# Nanobody substitutions against an archaeal integrase domain

The target is an integrase SAM-like N-terminal domain-containing protein from Nanoarchaeota, possibly just one domain of it.

Target sequence: MVKKSKKEGMGLEEIEKLWETIKPFLTKEALERLSNLKVAHTEKWLNAVIIIYQYIQRMLMTGKEVKIDERTLKNLLENLFKEEKRRPKIRFIH

Starting nanobody, numbered sequentially along the chain: QVQLQESGGGLVQPGGSLRLSCSASGSIYKILAGGWYRQALGKQRELVANIGLDDSTNYIDSVKGRFTISRDNAKNMVYLQMNSLKPEDTAVYFCNAAVARGPGGGSAKKYWGQGTQVTVSS

All structures and binding outcomes here come from computation, not measurement.

## T57→V

What verdict would you give the nanobody's T57→V substitution? Neutral; predicted binding is flat. This CDR2 threonine only grazes the target's M61, and the similarly shaped valine does the same, so the hydroxyl seems to contribute little. The starting nanobody remains the best design so far.

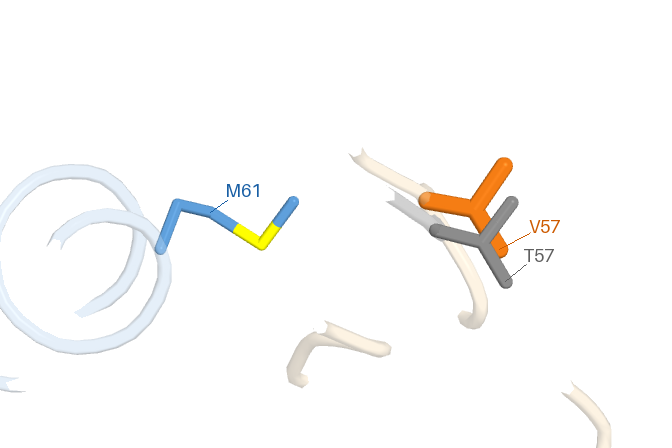
T57→V beside target M61, with the old side chain gray, the new one orange and target residues blue. These views use one predicted model apiece and draw its polar contacts as dashes; only those that persist from model to model count as bonds in the text.

## L53→V

Is L53→V a gain, a loss or neutral? A predicted loss, so leucine stays. In CDR2, L53 nestles against the target's T21, F25, Y53, I56, Q57 and L60, and its backbone hydrogen-bonds to Q57. Valine keeps that bond but loses side-chain contact with I56, Q57 and L60. The nanobody's D54 and S56 pick up contacts, which apparently cannot make up for an underfilled, largely hydrophobic patch.

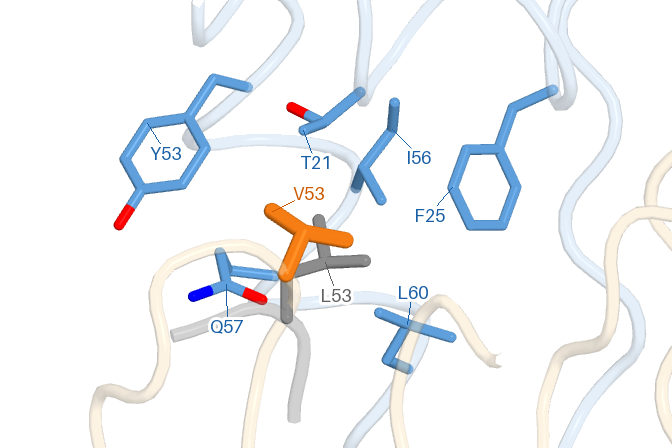
L53→V with target T21, F25, Y53, I56, Q57 and L60.

## A108→W

Would A108→W help or hurt the interaction? It is predicted to hurt, and is dropped. This CDR3 alanine rests on the target's P24 and F25, with a backbone hydrogen bond to P24. Tryptophan keeps all this and also touches and hydrogen-bonds to target V66, while the nanobody's S56 gains a bond to Q57. However, its A98 loses contact with F25, so the bulky ring may disturb a close fit.

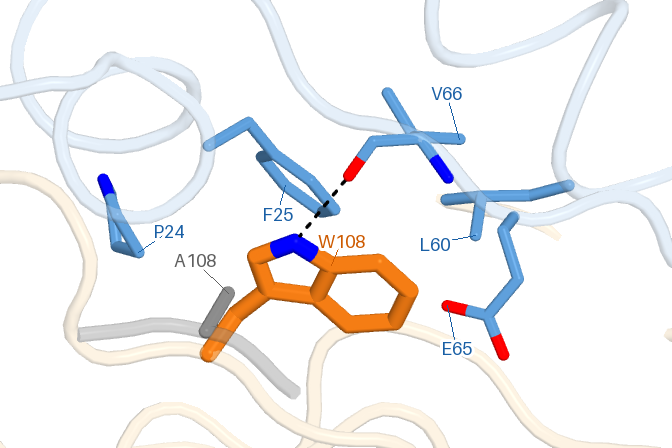
A108→W with target P24, F25, L60, E65 and V66.

## G104→F

What is the expected effect of G104→F on binding? Essentially none, and glycine stays. At this CDR3 position, glycine and phenylalanine alike merely skim the target's K23 and P24. The ring seems to find no surface to bury itself against.

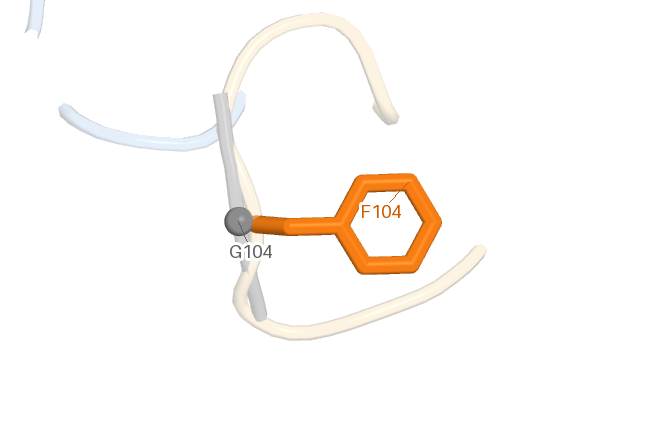
G104→F, with no target residue close enough to be drawn.

## L53→G

If the L53→G candidate were built, would it beat the best design so far? Probably not; it is predicted to fall far short, and is set aside. Glycine removes the whole side chain that spans the target's patch around F25, Y53 and L60, and the nanobody can no longer be placed reliably. Together with the milder loss for valine, this suggests that leucine's reach anchors the interface.

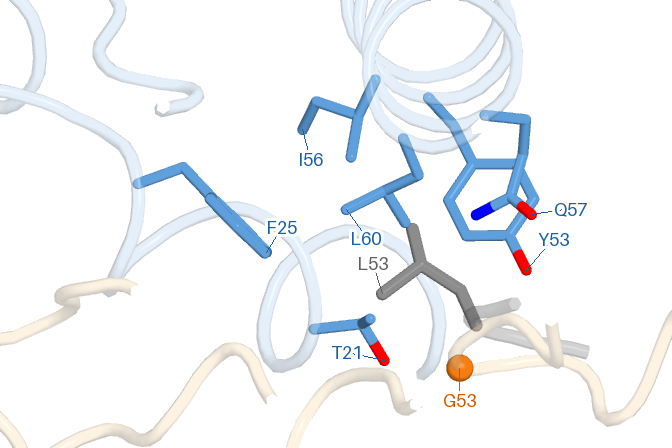
L53→G with target T21, F25, Y53, I56, Q57 and L60.

## D54→G

How would you judge D54→G? Strongly unfavourable; predicted binding drops sharply, so aspartate stays. D54 in CDR2 hydrogen-bonds to the target's Q57, whereas the glycine candidate has no dependable modelled position. The missing bond need not be the cause: glycine may also loosen the loop right beside the nanobody's L53.

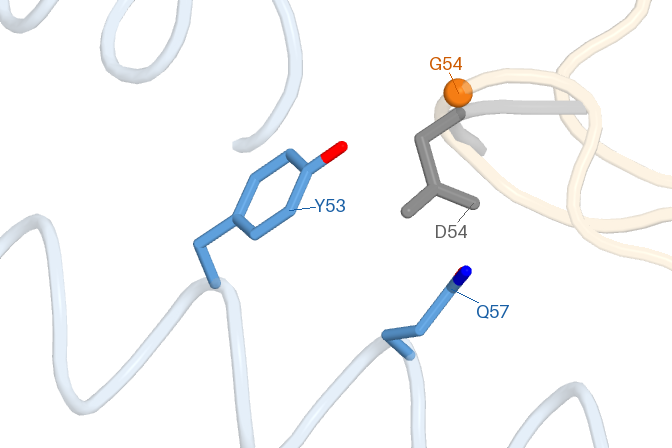
D54→G overlaid on the earlier pose, with target Y53 and Q57.

## G52→T

Does G52→T count as a gain, a loss or neutral? Neutral by prediction, and it is not kept. This CDR2 glycine scarcely meets the target's Q57 and M61. Threonine hydrogen-bonds to Q57 and leans on L60 and M61, but the nanobody's A98 loses touch with F25. There is room for a side chain here, though the changes may cancel out.

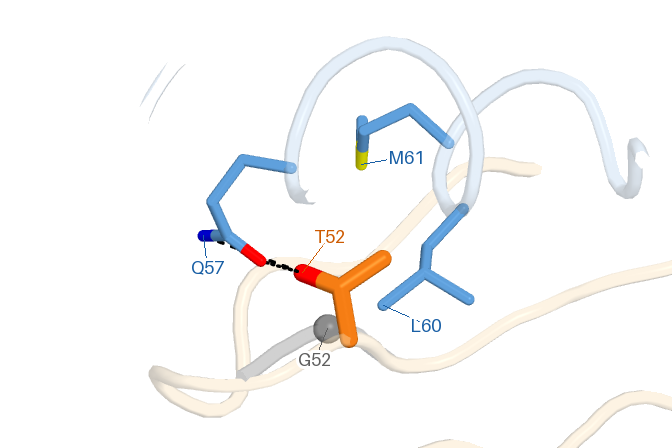
G52→T with target Q57, L60 and M61.

## S107→D

Does S107→D help or hurt? It is predicted to hurt badly, and is discarded. S107 belongs to a CDR3 stretch that hydrogen-bonds backbone to backbone with the target's P24. With aspartate, no trustworthy arrangement of the complex emerges. A backbone bond does not itself require serine, but a negative charge may sit poorly so near the target's carbonyl oxygens, or may reshape the loop.

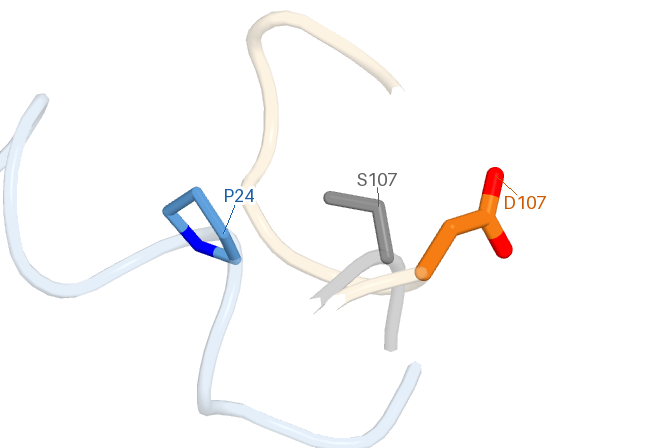
S107→D overlaid on the earlier pose, with target P24.

## K110→R

In short, what should K110→R do to binding? It is expected to enhance it, and this candidate becomes the best design so far. The CDR3 lysine hydrogen-bonds to the backbone of target G63. Arginine lies against G63 instead, and the nanobody's S56 gains a hydrogen bond to Q57. The broad guanidinium group may suit this target loop while preserving the positive charge, though the contacts do not settle the cause.

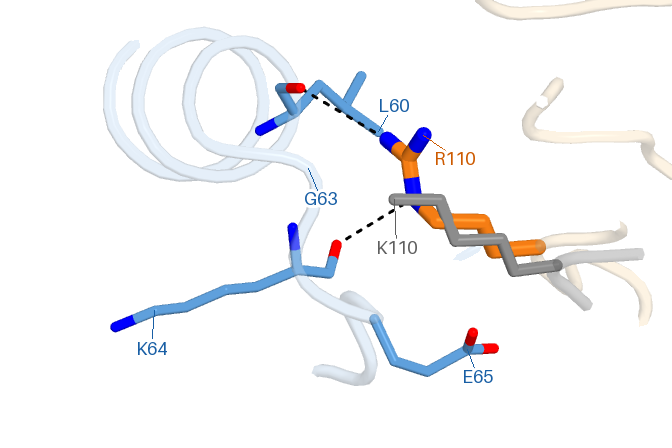
K110→R with target L60, G63, K64 and E65.

## R110→G

Would an R110→G candidate outdo the best design so far? Probably not; its predicted binding is far weaker, so arginine stays. Glycine gives up the side chain resting on the target's G63, and the modelled placement becomes unreliable. Since lysine and arginine both support a complex, length, positive charge or both probably matter here.

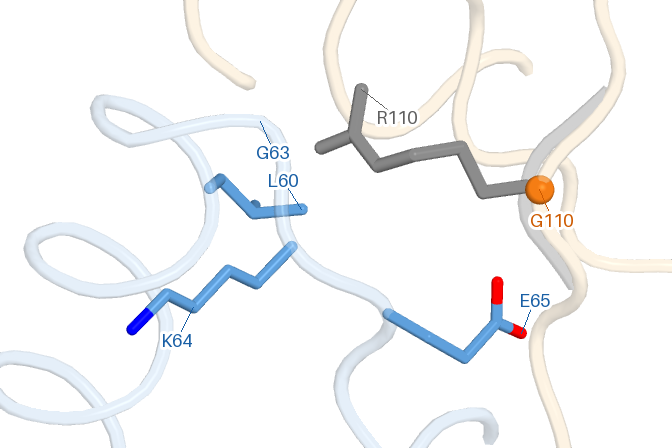
R110→G overlaid on the earlier pose, with target L60, G63, K64 and E65.

## G52→L

What is your verdict on G52→L? Favourable; predicted binding goes up, and L52 joins R110 in the best design so far. Where glycine hardly reaches the target, leucine settles against Q57, L60 and M61. The nanobody's N50 stops pressing on M61, and its S56 loses the bond to Q57. Filling this space probably outweighs those losses, and leucine extends further than the threonine that made no difference.

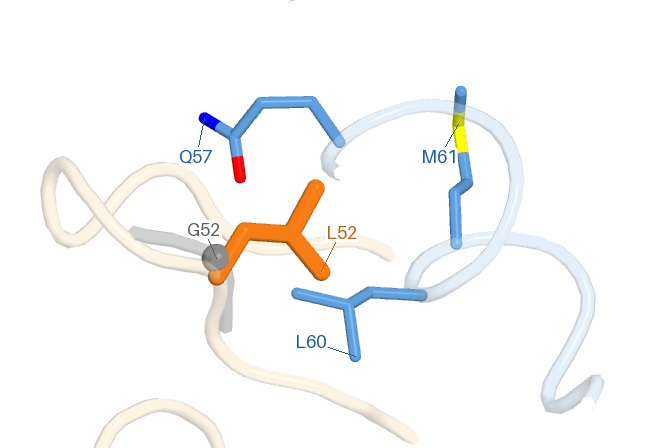
G52→L with target Q57, L60 and M61.

## G105→S

Would you label G105→S a gain, a loss or neutral? Neutral in the prediction, so glycine stays. This CDR3 residue hovers at the edge of the target's K23, P24, L26, K28 and L31. Serine makes firmer contact with L31, but a small polar group probably gains little against a leucine.

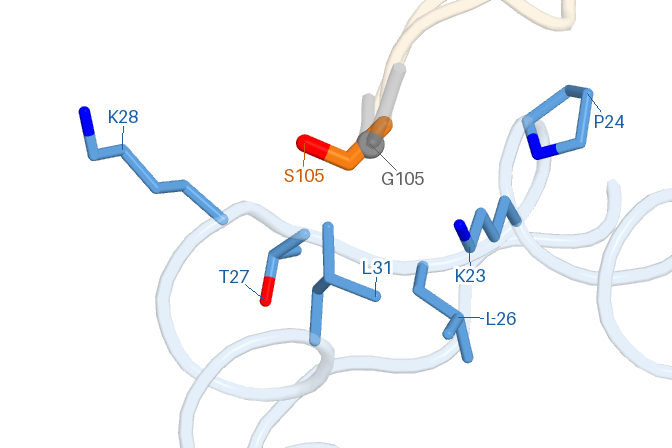
G105→S with target K23, P24, L26, T27, K28 and L31.

## A108→S

Is A108→S likely to help or hurt? Neither, really; predicted binding holds steady and alanine stays. Serine preserves the backbone bond to target P24 and the contacts with P24 and F25, while the nanobody's L32 picks up contact with P24. Set beside the tryptophan result, this suggests that small size matters more here than polarity.

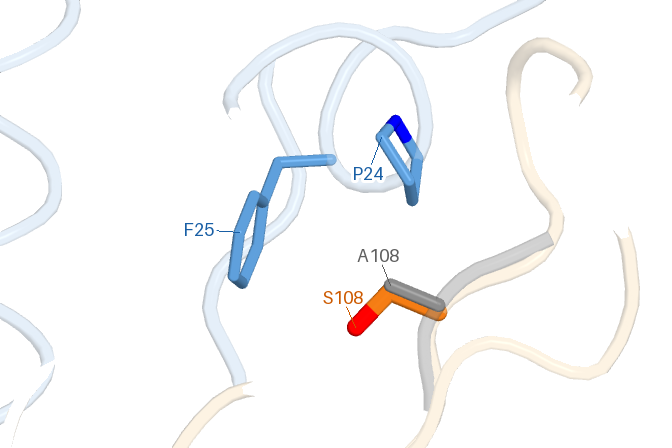
A108→S with target P24 and F25.

## D54→L

What effect would you expect from D54→L? No real change is predicted, and aspartate is retained. Leucine trades the hydrogen bond to target Q57 for contacts with K17, L18 and Y53. The nanobody's L32 also gains contact with P24, while its N50 loses a bond to the M61 backbone. Aspartate's bond is therefore replaceable, and glycine's trouble may have been flexibility or having no side chain to offer.

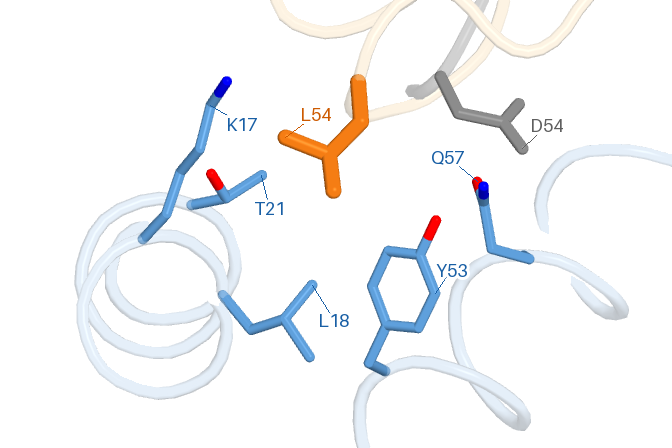
D54→L with target K17, L18, T21, Y53 and Q57.

## S56→I

Assuming S56→I were made, would it beat the best design so far? Probably not; the two are predicted to be even, and serine stays. Both residues only brush the target's Q57 from CDR2, while the nanobody's D54 switches its hydrogen bond from Q57 to target Y53. Position 56 seems too peripheral for added hydrophobic bulk to pay.

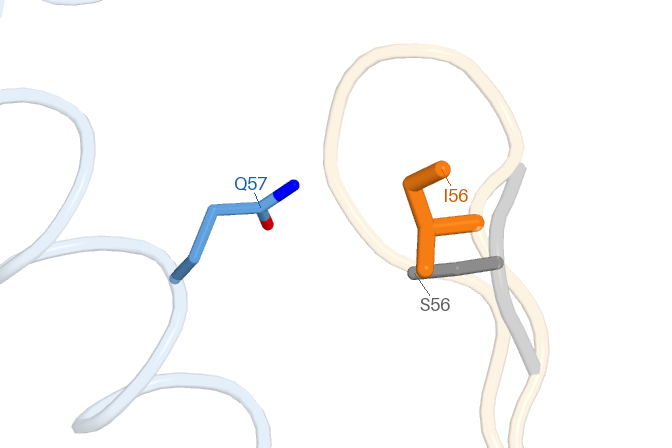
S56→I with target Q57.

## N50→D

What verdict does N50→D deserve? Strongly unfavourable; predicted binding falls steeply, so asparagine stays. N50 in CDR2 hydrogen-bonds to the backbone of target M61, and the aspartate candidate has no credible modelled placement. Aspartate cannot donate a bond to a carbonyl as asparagine can. Yet D54→L loses that bond without a net cost, so placing a negative charge here may be the greater problem.

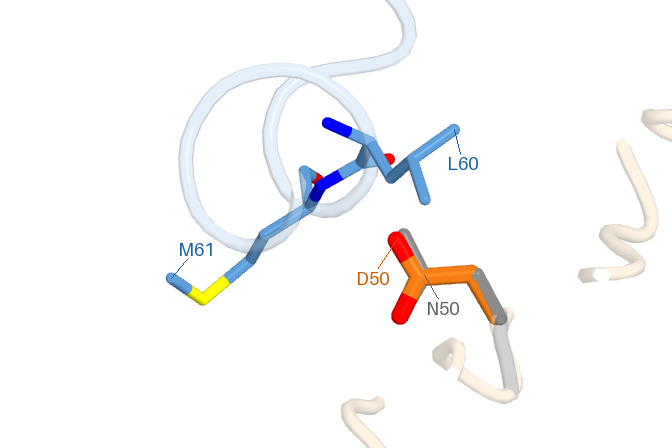
N50→D overlaid on the earlier pose, with target L60 and M61.

## L32→I

Gain, loss or neutral: which describes L32→I? A large predicted loss, so leucine stays. L32 in CDR1 lies against the target's F25. Isoleucine touches both F25 and P24, and the nanobody's A98 and R110 gain contacts too. But CDR2 suffers: N50 loses its bond to target M61, L52 leaves L60, and L53 leaves F25. Branching nearer the backbone may shift the nanobody and unseat its central contacts.

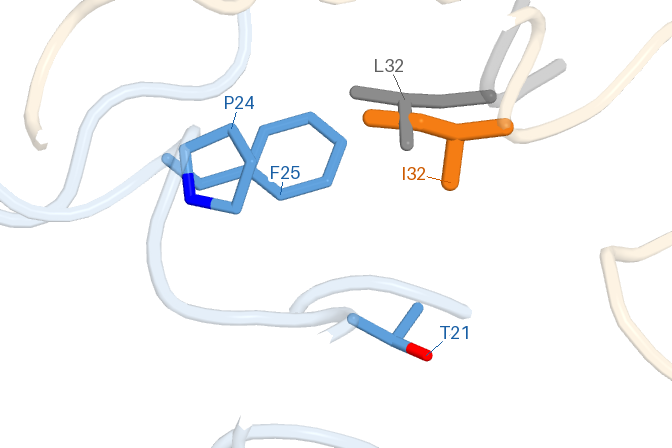
L32→I with target T21, P24 and F25.

## L52→N

Would L52→N help or hurt binding? Neither, according to the prediction, and leucine is retained. Asparagine gives up the target's L60 and M61 but still touches Q57 and hydrogen-bonds to its backbone. The nanobody's R110 gains a bond to the L60 backbone, while its N50, L53 and D54 lose their bonds to M61 or Q57. The contacts do not readily explain the tie, but a polar residue of about leucine's size appears workable here.

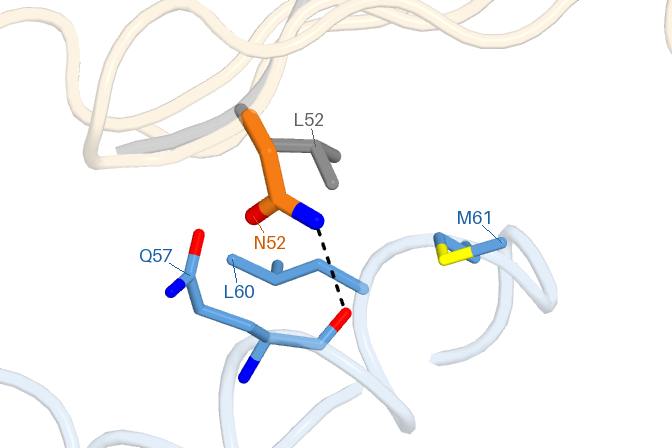
L52→N with target Q57, L60 and M61.

## What this target wants from a binder

The best design overall carries G52→L/K110→R. It is predicted to bind better than the starting nanobody, with moderate confidence in the modelled interface.

Final sequence: QVQLQESGGGLVQPGGSLRLSCSASGSIYKILAGGWYRQALGKQRELVANILLDDSTNYIDSVKGRFTISRDNAKNMVYLQMNSLKPEDTAVYFCNAAVARGPGGGSAKRYWGQGTQVTVSS

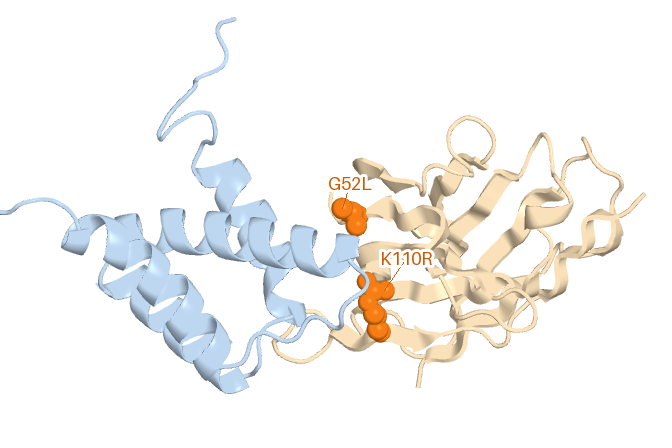
The final complex, with the target pale blue, the nanobody pale orange and the side chains that differ from the start as orange spheres.

The predictions favor hydrophobic cover for the target's helical surface around F25, Y53, Q57, L60 and M61. In the nanobody, that means leucine at 53, where shorter residues fall behind, and leucine rather than isoleucine at 32. Position 52 does best with a medium-sized side chain, either leucine or asparagine. Position 54 accepts aspartate or leucine, and position 50 prefers neutral asparagine to aspartate.

In CDR3, the predictions favor preserving the backbone bonds from residues 106 to 108 to target P24 and L26, with serine at 107 and a small residue at 108. Position 110 does best with arginine, which in the final model lies against target G63 and E65 and hydrogen-bonds to the K64 backbone.

The substitutions tried at nanobody positions 56, 57, 104 and 105 make little predicted difference. The ones to avoid are glycine at 53, 54 or 110, valine at 53, aspartate at 50 or 107, tryptophan at 108 and isoleucine at 32.